Q: The target is a DUF1488 family protein from Burkholderiales, possibly just one domain of it: MNDVRPPVYAGHDSVIVRMPIGRRLVRAIITREALETRFAAGHSQQDWVEAYHAHAQAIEAVVQDKLAKACPEPILISKYDF

The starting binder is an antibody Fv: VH: QVQLQESGPGLVKPSETLSLTCTVSGFSISGDPYHWVRQAPGKGLEWLGVIDELRQPHYNTPFTSRLTISVDTSKNQFSLKLSSVTAADTAVYYCAREGFSSLFHWGQGTLVTVSS VL: EIVLTQSPDFQSVTPKEKVTITCRASQSVRSKLHWYQQKPDQSPKLLIKHASELVSGIPSRFSGSGSGTDFTLTINSLEAEDAATYYCQQIFIAPFTFGQGTKLEIK

The two are predicted to dock like this:
Amino acid sequence: MNDVRPPVYAGHDSVIVRMPIGRRLVRAIITREALETRFAAGHSQQDWVEAYHAHAQAIEAVVQDKLAKACPEPILISKYDF
Amino acid sequence: QVQLQESGPGLVKPSETLSLTCTVSGFSISGDPYHWVRQAPGKGLEWLGVIDELRQPHYNTPFTSRLTISVDTSKNQFSLKLSSVTAADTAVYYCAREGFSSLFHWGQGTLVTVSS
Amino acid sequence: EIVLTQSPDFQSVTPKEKVTITCRASQSVRSKLHWYQQKPDQSPKLLIKHASELVSGIPSRFSGSGSGTDFTLTINSLEAEDAATYYCQQIFIAPFTFGQGTKLEIK
């Protein structure tokens, strides 16, 4: 099964993603701090994007949980969600 | 059927601003990223920038000071402005829609010539 | 910036032969690499997405492989209509750079 997730975009201090969940794309924002402290990302945008891809399943689980709790999009993922 | 059509002046004078509009029909541009790509005559494809799903622009490094990409969702259009142009900016300019996981809806392209 | 280097720049090929084009990234892009075909005076056409996923409607003679830094586009039995320029593009991180292109011509 190939990774078919859409391209991700690094902002000033976050990574912006669209995650396929079910039949739709769910917009999420993962903070720099979450990537750096929880997933040991380096400090560059490229390091954040790499950390996202390396840990996408764990991040997806948080997105699914927040969707189940009716959190609005874009789903915000902070270091406190891990 | 989704169609993208570039429009704008085909001739621009050096030092002026190149301004292009991409009109999307058959689909709402809300929620999708849209890209600009160019190709100088006889040369390869050059990625210029994108406006992402949160309407934030991302520009290729050489263009960060000269390029502006914006969107007007009420007109189903997005735009490119490239300031201080030179002959090196002569190219075919393409707009492209980023679908679910790929850049697969391209406009037909429009040639812009920078000449006195 | 991630630089993509294609090889060869140009290839003259006989119909029915197998053609291989490579793309090497200056750093890992995982599987986030697309392949395009461009014929003269036409927009680029997406062939392969995410390194190996054949786009619907593209002939099965086209295939892609690779991950990380080394990628290959293969045309298993070249048809005359496959004469074109081929580009790889990484979609891992902006700027989403293209390779310099590989031009295929028929002998």

Where do they meet?

A: The site spans the target's N-terminal loop, including Pro7 and Tyr9, strands bearing Ile16, Arg18 and Leu25, and a helical face from Gln46 to His53. Every structure and outcome here is predicted, not measured. Numbering is sequential along each chain; binder residues are marked VH or VL, and the rest are the target's.

Q: VH Glu98 touches Pro7, hydrogen-bonds to Tyr9 and salt-bridges Arg18. VL Glu53 grazes Val4, and VL Phe92 lies against Val49, Glu50 and His53. Which way does predicted affinity move with VH Glu98Asp plus VL Glu53Thr/Phe92Tyr?

A: Sharply downward. No reliable pose emerges. The shorter aspartate may not reach its partners, but the three effects cannot be separated.

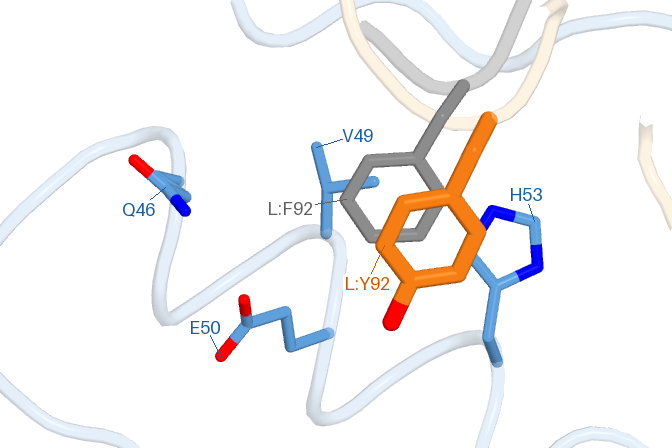
VL Phe92Tyr beside Val49, Glu50 and His53, with the old side chain gray, the new orange and target residues blue. Dashes in these pictures mark polar contacts in a single prediction; the text goes by what most predictions agree on, which may be fewer bonds.

Q: VH His58 rests on Tyr9, while VL Lys32 salt-bridges Asp3 and hydrogen-bonds to Arg5's backbone. Is VH His58Val plus VL Lys32Trp predicted to bind more strongly, more weakly or the same?

A: Far more weakly, with no dependable pose. Tryptophan cannot replace lysine's charge, and valine may cover Tyr9 less well.

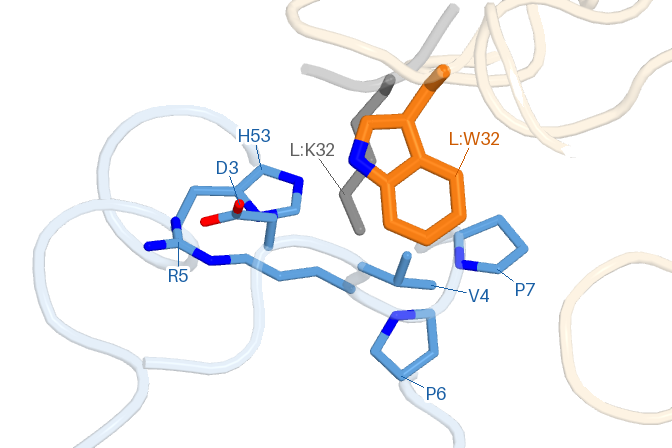
VL Lys32Trp near Asp3, Arg5 and His53.

Q: VH Gln56 brushes Ile16, and VH Phe100 packs against Leu25. Does VH Gln56Asn/Phe100Leu make a better predicted binder?

A: Yes, and this mutant becomes the incumbent, the design that carries forward. Leucine keeps the Leu25 contact, and asparagine still brushes Ile16. Elsewhere, VL Lys32 gains contact with His53 and VH Glu53 loses its salt bridge to Arg18. These shifts do not clearly explain the gain.

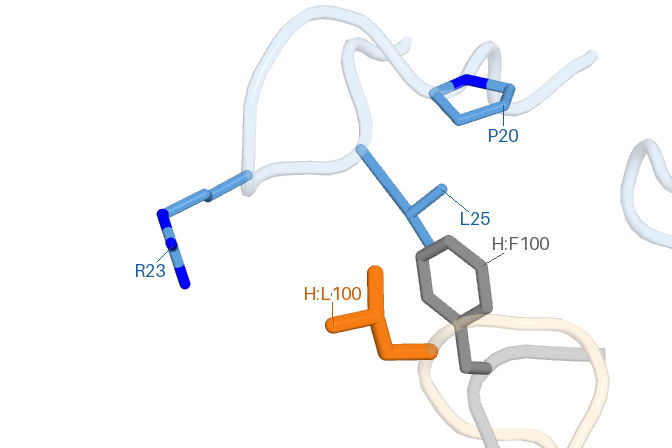
VH Phe100Leu near Pro20, Arg23 and Leu25.

Q: VH Gly31 skims Arg18, VH Pro33 sits against Tyr9 and Arg18, and VL Glu53 grazes Val4. Is VH Gly31Trp/Pro33Tyr plus VL Glu53Tyr expected to be stickier?

A: No, much less sticky. Its placement is uncertain, but two large rings in CDR-H1 could crowd Tyr9 and Arg18.

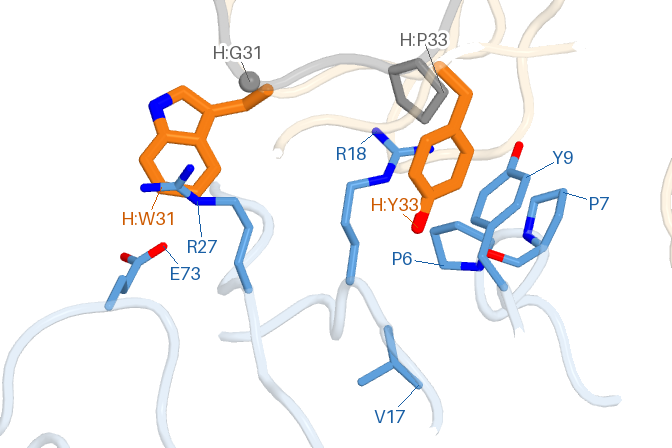
VH Gly31Trp/Pro33Tyr overlaid on the incumbent's pose, near Tyr9 and Arg18.

Q: VH Glu98, in CDR-H3, engages Pro7, Tyr9 and Arg18. Where does computed affinity go with VH Glu98Val alone?

A: Steeply downward, leaving no trustworthy pose. Valine's side chain offers neither a hydrogen bond nor a charge, so glutamate's polar links probably anchor this loop.

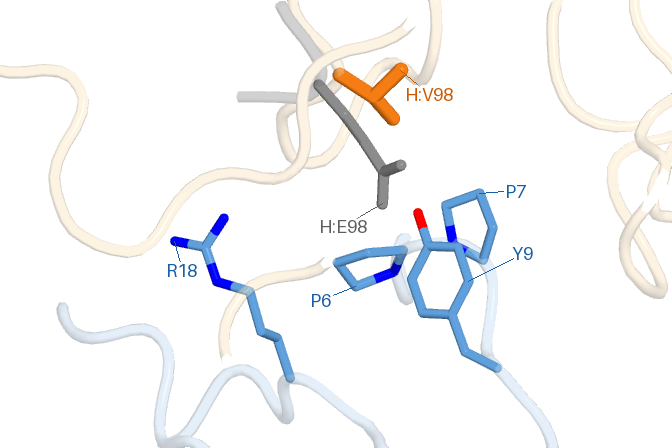
VH Glu98Val beside Pro7, Tyr9 and Arg18.

Q: VH Ser102 only just reaches Val4. How do the predictions sort VH Ser102Asp: stronger, weaker or no change?

A: Essentially no change, so the incumbent stays. Aspartate finds no lasting partner, though VH Leu100 picks up Pro6. This peripheral position seems to tolerate a charge.

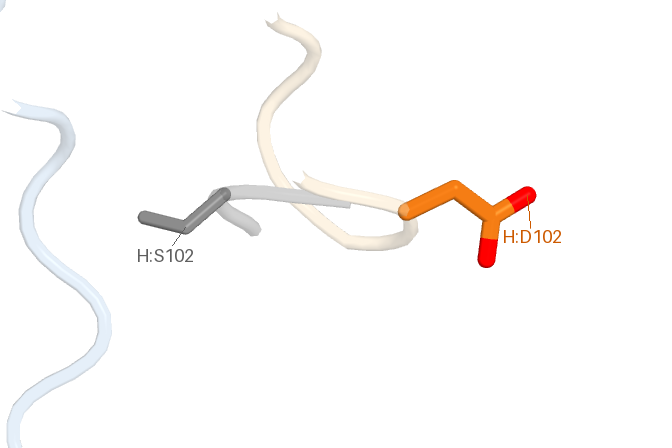
VH Ser102Asp, with the incumbent overlaid on the mutant's pose and no target residue close enough to draw.

Q: Neither VL Ser31 nor VL Ser52 consistently touches the target in the incumbent. Does VL Ser31Gly/Ser52Ile improve predicted binding?

A: No, it worsens it. Isoleucine now packs against Asn2, which does not explain the loss. Glycine might loosen CDR-L1, or the greasy side chain might suit its polar neighbour poorly.

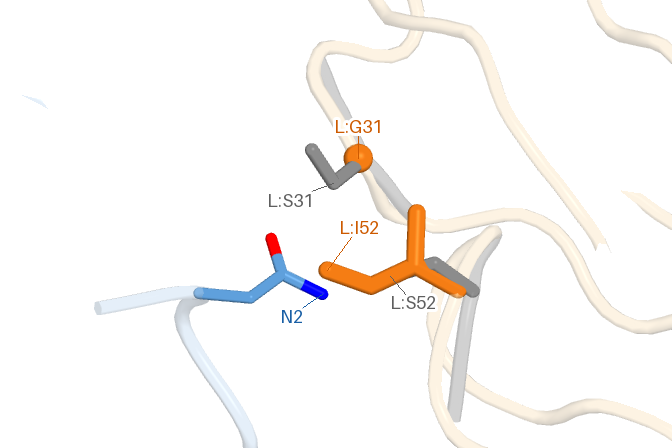
VL Ser31Gly/Ser52Ile near Asn2.

Q: VH Val50 contacts Tyr9, and VL Phe96 contacts both Pro7 and Tyr9. Does VH Val50Ile plus VL Phe96Trp make the modelled binder stickier?

A: No, far less sticky. No convincing complex forms. Both substitutions add bulk around Tyr9, where space may already be tight.

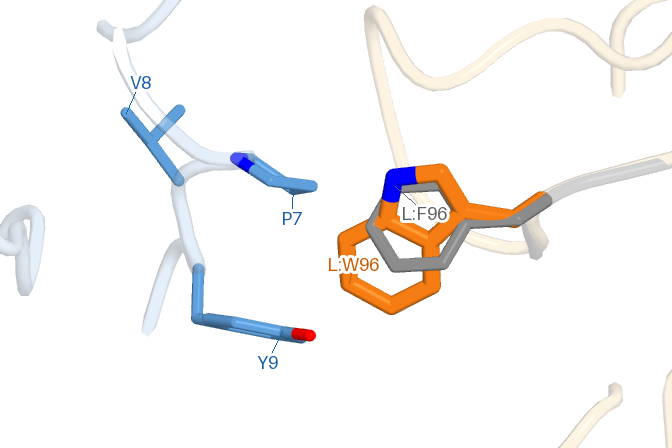
VL Phe96Trp overlaid on the incumbent's pose, beside Pro7, Val8 and Tyr9.

Q: VL Lys32 hydrogen-bonds to the backbone of Asp3 and Arg5 and touches His53; VL Phe96 covers Pro7 and Tyr9. Which direction does predicted affinity take with VL Lys32Gln/Phe96Ile?

A: Downward, by a lot, and the pose is unresolved. Losing either the positive charge or the flat aromatic surface could loosen the hold on the target's N-terminal loop.

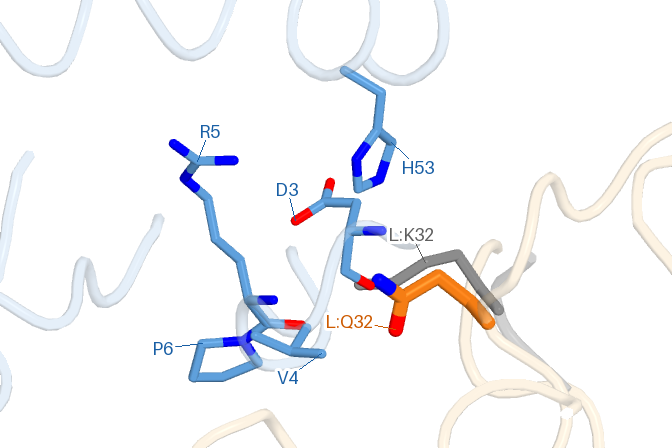
VL Lys32Gln overlaid on the incumbent's pose, near Asp3, Arg5 and His53.

Q: VH Pro33 meets Tyr9 and Arg18, VH Asp52 meets Tyr9, and VL Ser52 has no stable contact. Is computed binding stronger, weaker or unchanged for VH Pro33Phe/Asp52Val plus VL Ser52Gln?

A: Much weaker, without a credible pose. Both mutants that swap this proline for an aromatic fare badly, suggesting limited room, although neither isolates that substitution.

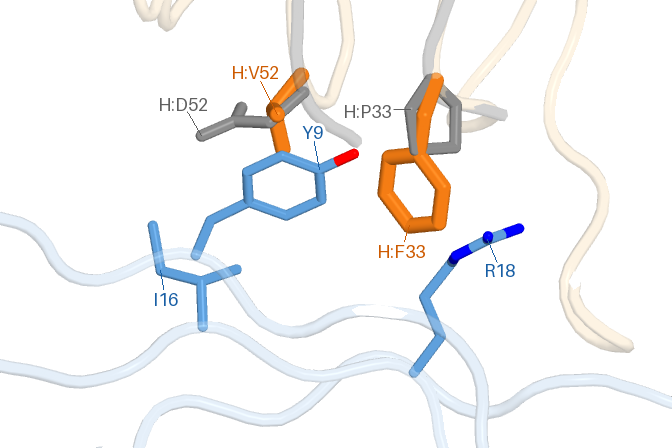
VH Pro33Phe/Asp52Val overlaid on the incumbent's pose, near Tyr9, Ile16 and Arg18.

Q: VH Asn56 brushes Ile16, and VL Phe92 spans Val49, Glu50 and His53. Is VH Asn56Val plus VL Phe92Ala predicted to be a better binder?

A: No, a far worse one. It cannot be placed with confidence. Stripping the ring from the helical face is the likelier cause, since alanine covers so little surface.

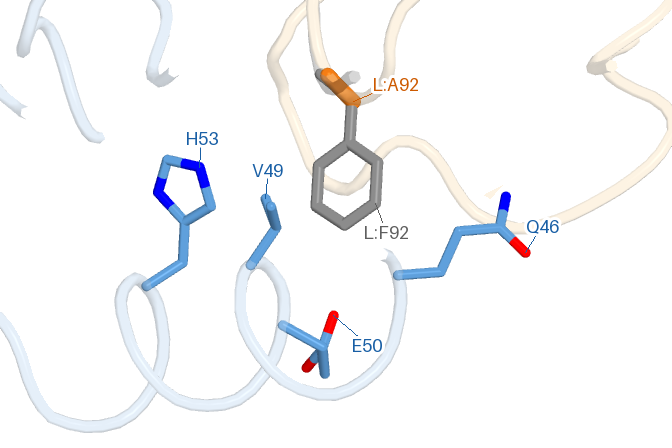
VL Phe92Ala overlaid on the incumbent's pose, facing Val49, Glu50 and His53.

Q: VH Arg55 has no persistent contact, VH Leu100 touches Leu25, and VH Ser102 grazes Val4. Is VH Arg55Gly/Leu100Phe/Ser102Asp expected to be stickier?

A: Yes, stickier, and it becomes the incumbent. The restored phenylalanine lies against Leu25, while glycine and aspartate make no consistent contact. The contacts leave the gain unexplained, and no single substitution can claim it.

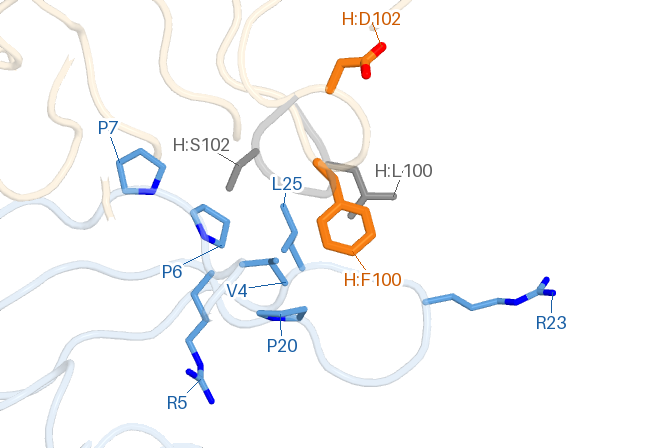
VH Leu100Phe/Ser102Asp near Val4, Pro6 and Leu25.

Q: VL Ile91, in CDR-L3, sits against Pro7. Which way does modelled affinity move with VL Ile91Phe?

A: Far downward, with no settled pose. Both side chains are hydrophobic, so the ring's size or shape is probably the trouble.

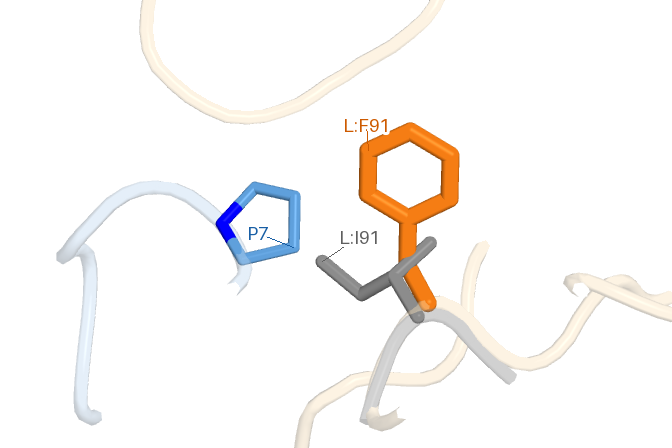
VL Ile91Phe beside Pro7.

Q: VL Ile93 packs against Gln46 and Val49. Which bin do the predictions give VL Ile93Leu: stronger, weaker or no change?

A: Weaker, by a wide margin. Leucine touches the same two residues, so the contacts offer no explanation. Isoleucine's branch next to the backbone may fit the helix or support CDR-L3 better.

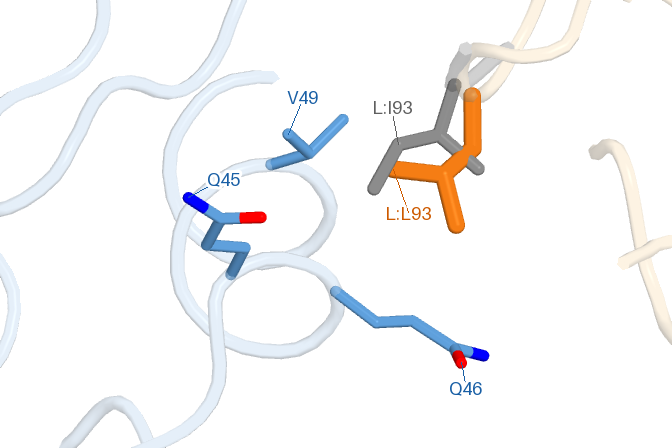
VL Ile93Leu beside Gln45, Gln46 and Val49.

Q: VH Val50 touches Tyr9. VL Lys32 salt-bridges Asp3 and contacts Arg5 and His53, and VL Ile93 meets Gln46 and Val49. Does VH Val50Met plus VL Lys32Gln/Ile93Thr give better computed binding?

A: No, much worse, and no pose is reliable. The salt bridge becomes impossible, and packing at Tyr9 and the helix may also suffer.

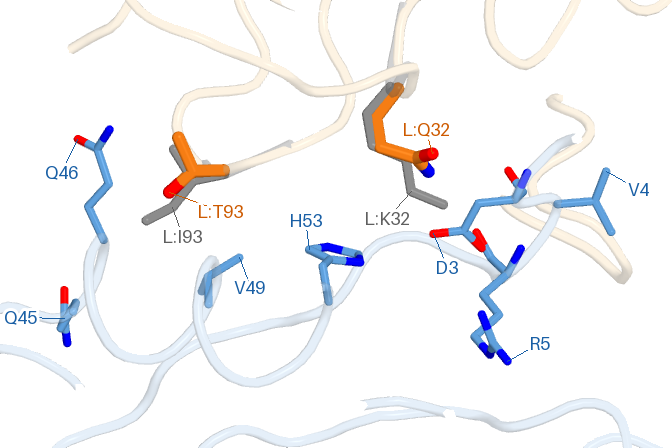
VL Lys32Gln/Ile93Thr overlaid on the incumbent's pose, near Asp3, Arg5, Gln46 and Val49.

Q: VL Glu53, in CDR-L2, lightly touches Asn2 and Val4. Is VL Glu53Thr alone predicted to be stickier?

A: Yes, stickier, making it the incumbent. Threonine hydrogen-bonds to Asn2, and removing a negative charge near Asp3 may help too. The first mutant also carries this substitution, so its loss probably comes from one or both of its other changes.

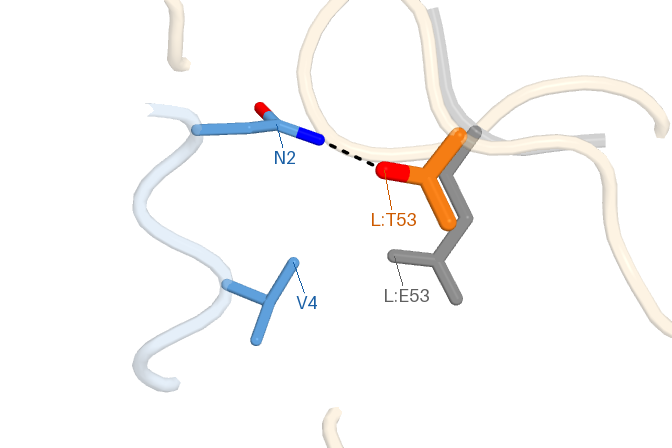
VL Glu53Thr beside Asn2 and Val4.

Q: VH Asp52, in CDR-H2, leans on Tyr9. Where does predicted affinity go with VH Asp52Val alone?

A: Downward. Valine still touches Tyr9, but VH His35 loses its hydrogen bond to that tyrosine. VH Glu53 leaves Ile16 and Arg18 and salt-bridges Arg27, while VH Phe100 gains Arg23 and Arg24. The new contacts apparently fail to repay the disturbance around Tyr9.

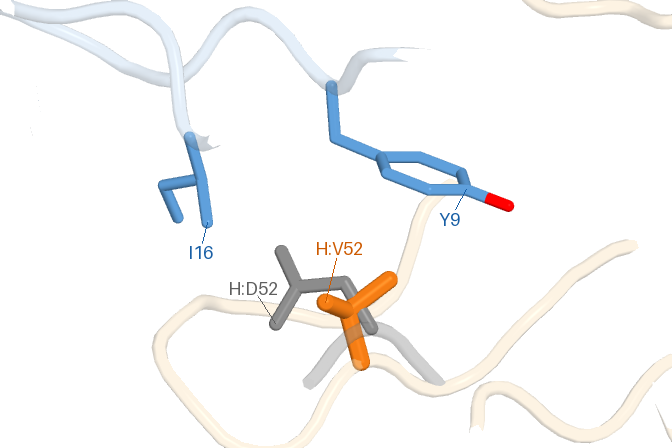
VH Asp52Val near Tyr9 and Ile16.

Q: Which design comes out best overall?

A: The one carrying VH Arg55Gly/Gln56Asn/Ser102Asp and VL Glu53Thr. It is predicted to bind far better than the start, with a confidently modelled interface: VH: QVQLQESGPGLVKPSETLSLTCTVSGFSISGDPYHWVRQAPGKGLEWLGVIDELGNPHYNTPFTSRLTISVDTSKNQFSLKLSSVTAADTAVYYCAREGFSDLFHWGQGTLVTVSS VL: EIVLTQSPDFQSVTPKEKVTITCRASQSVRSKLHWYQQKPDQSPKLLIKHASTLVSGIPSRFSGSGSGTDFTLTINSLEAEDAATYYCQQIFIAPFTFGQGTKLEIK

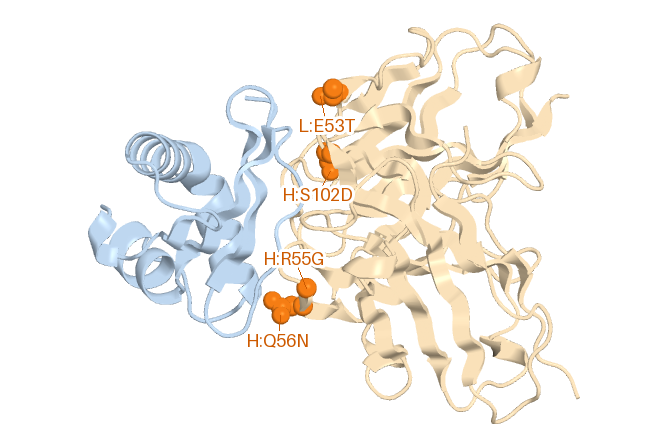
The whole final complex, with the target pale blue, the binder pale orange and side chains that differ from the start as orange spheres.

Q: What does this target want from a binder?

A: The predictions favor a close fit around Pro7 and Tyr9: compact VH Pro33 and VH Val50, polar VH Asp52, aliphatic VL Ile91 and aromatic VL Phe96. They favor long, complementary charges, with VH Glu98 facing Arg18 and VL Lys32 facing Asp3. On the helix they prefer the ring of VL Phe92 and the particular shape of VL Ile93, and beside Asn2 a small hydrogen-bonding residue, VL Thr53.

Single substitutions support the preferences at VH positions 52 and 98 and VL positions 53, 91 and 93; the rest are inferred from combinations. Peripheral positions seem to offer the most freedom. The predictions argue against adding bulk around Pro7 and Tyr9, removing either anchoring charge, or assuming that similar hydrophobic side chains are interchangeable.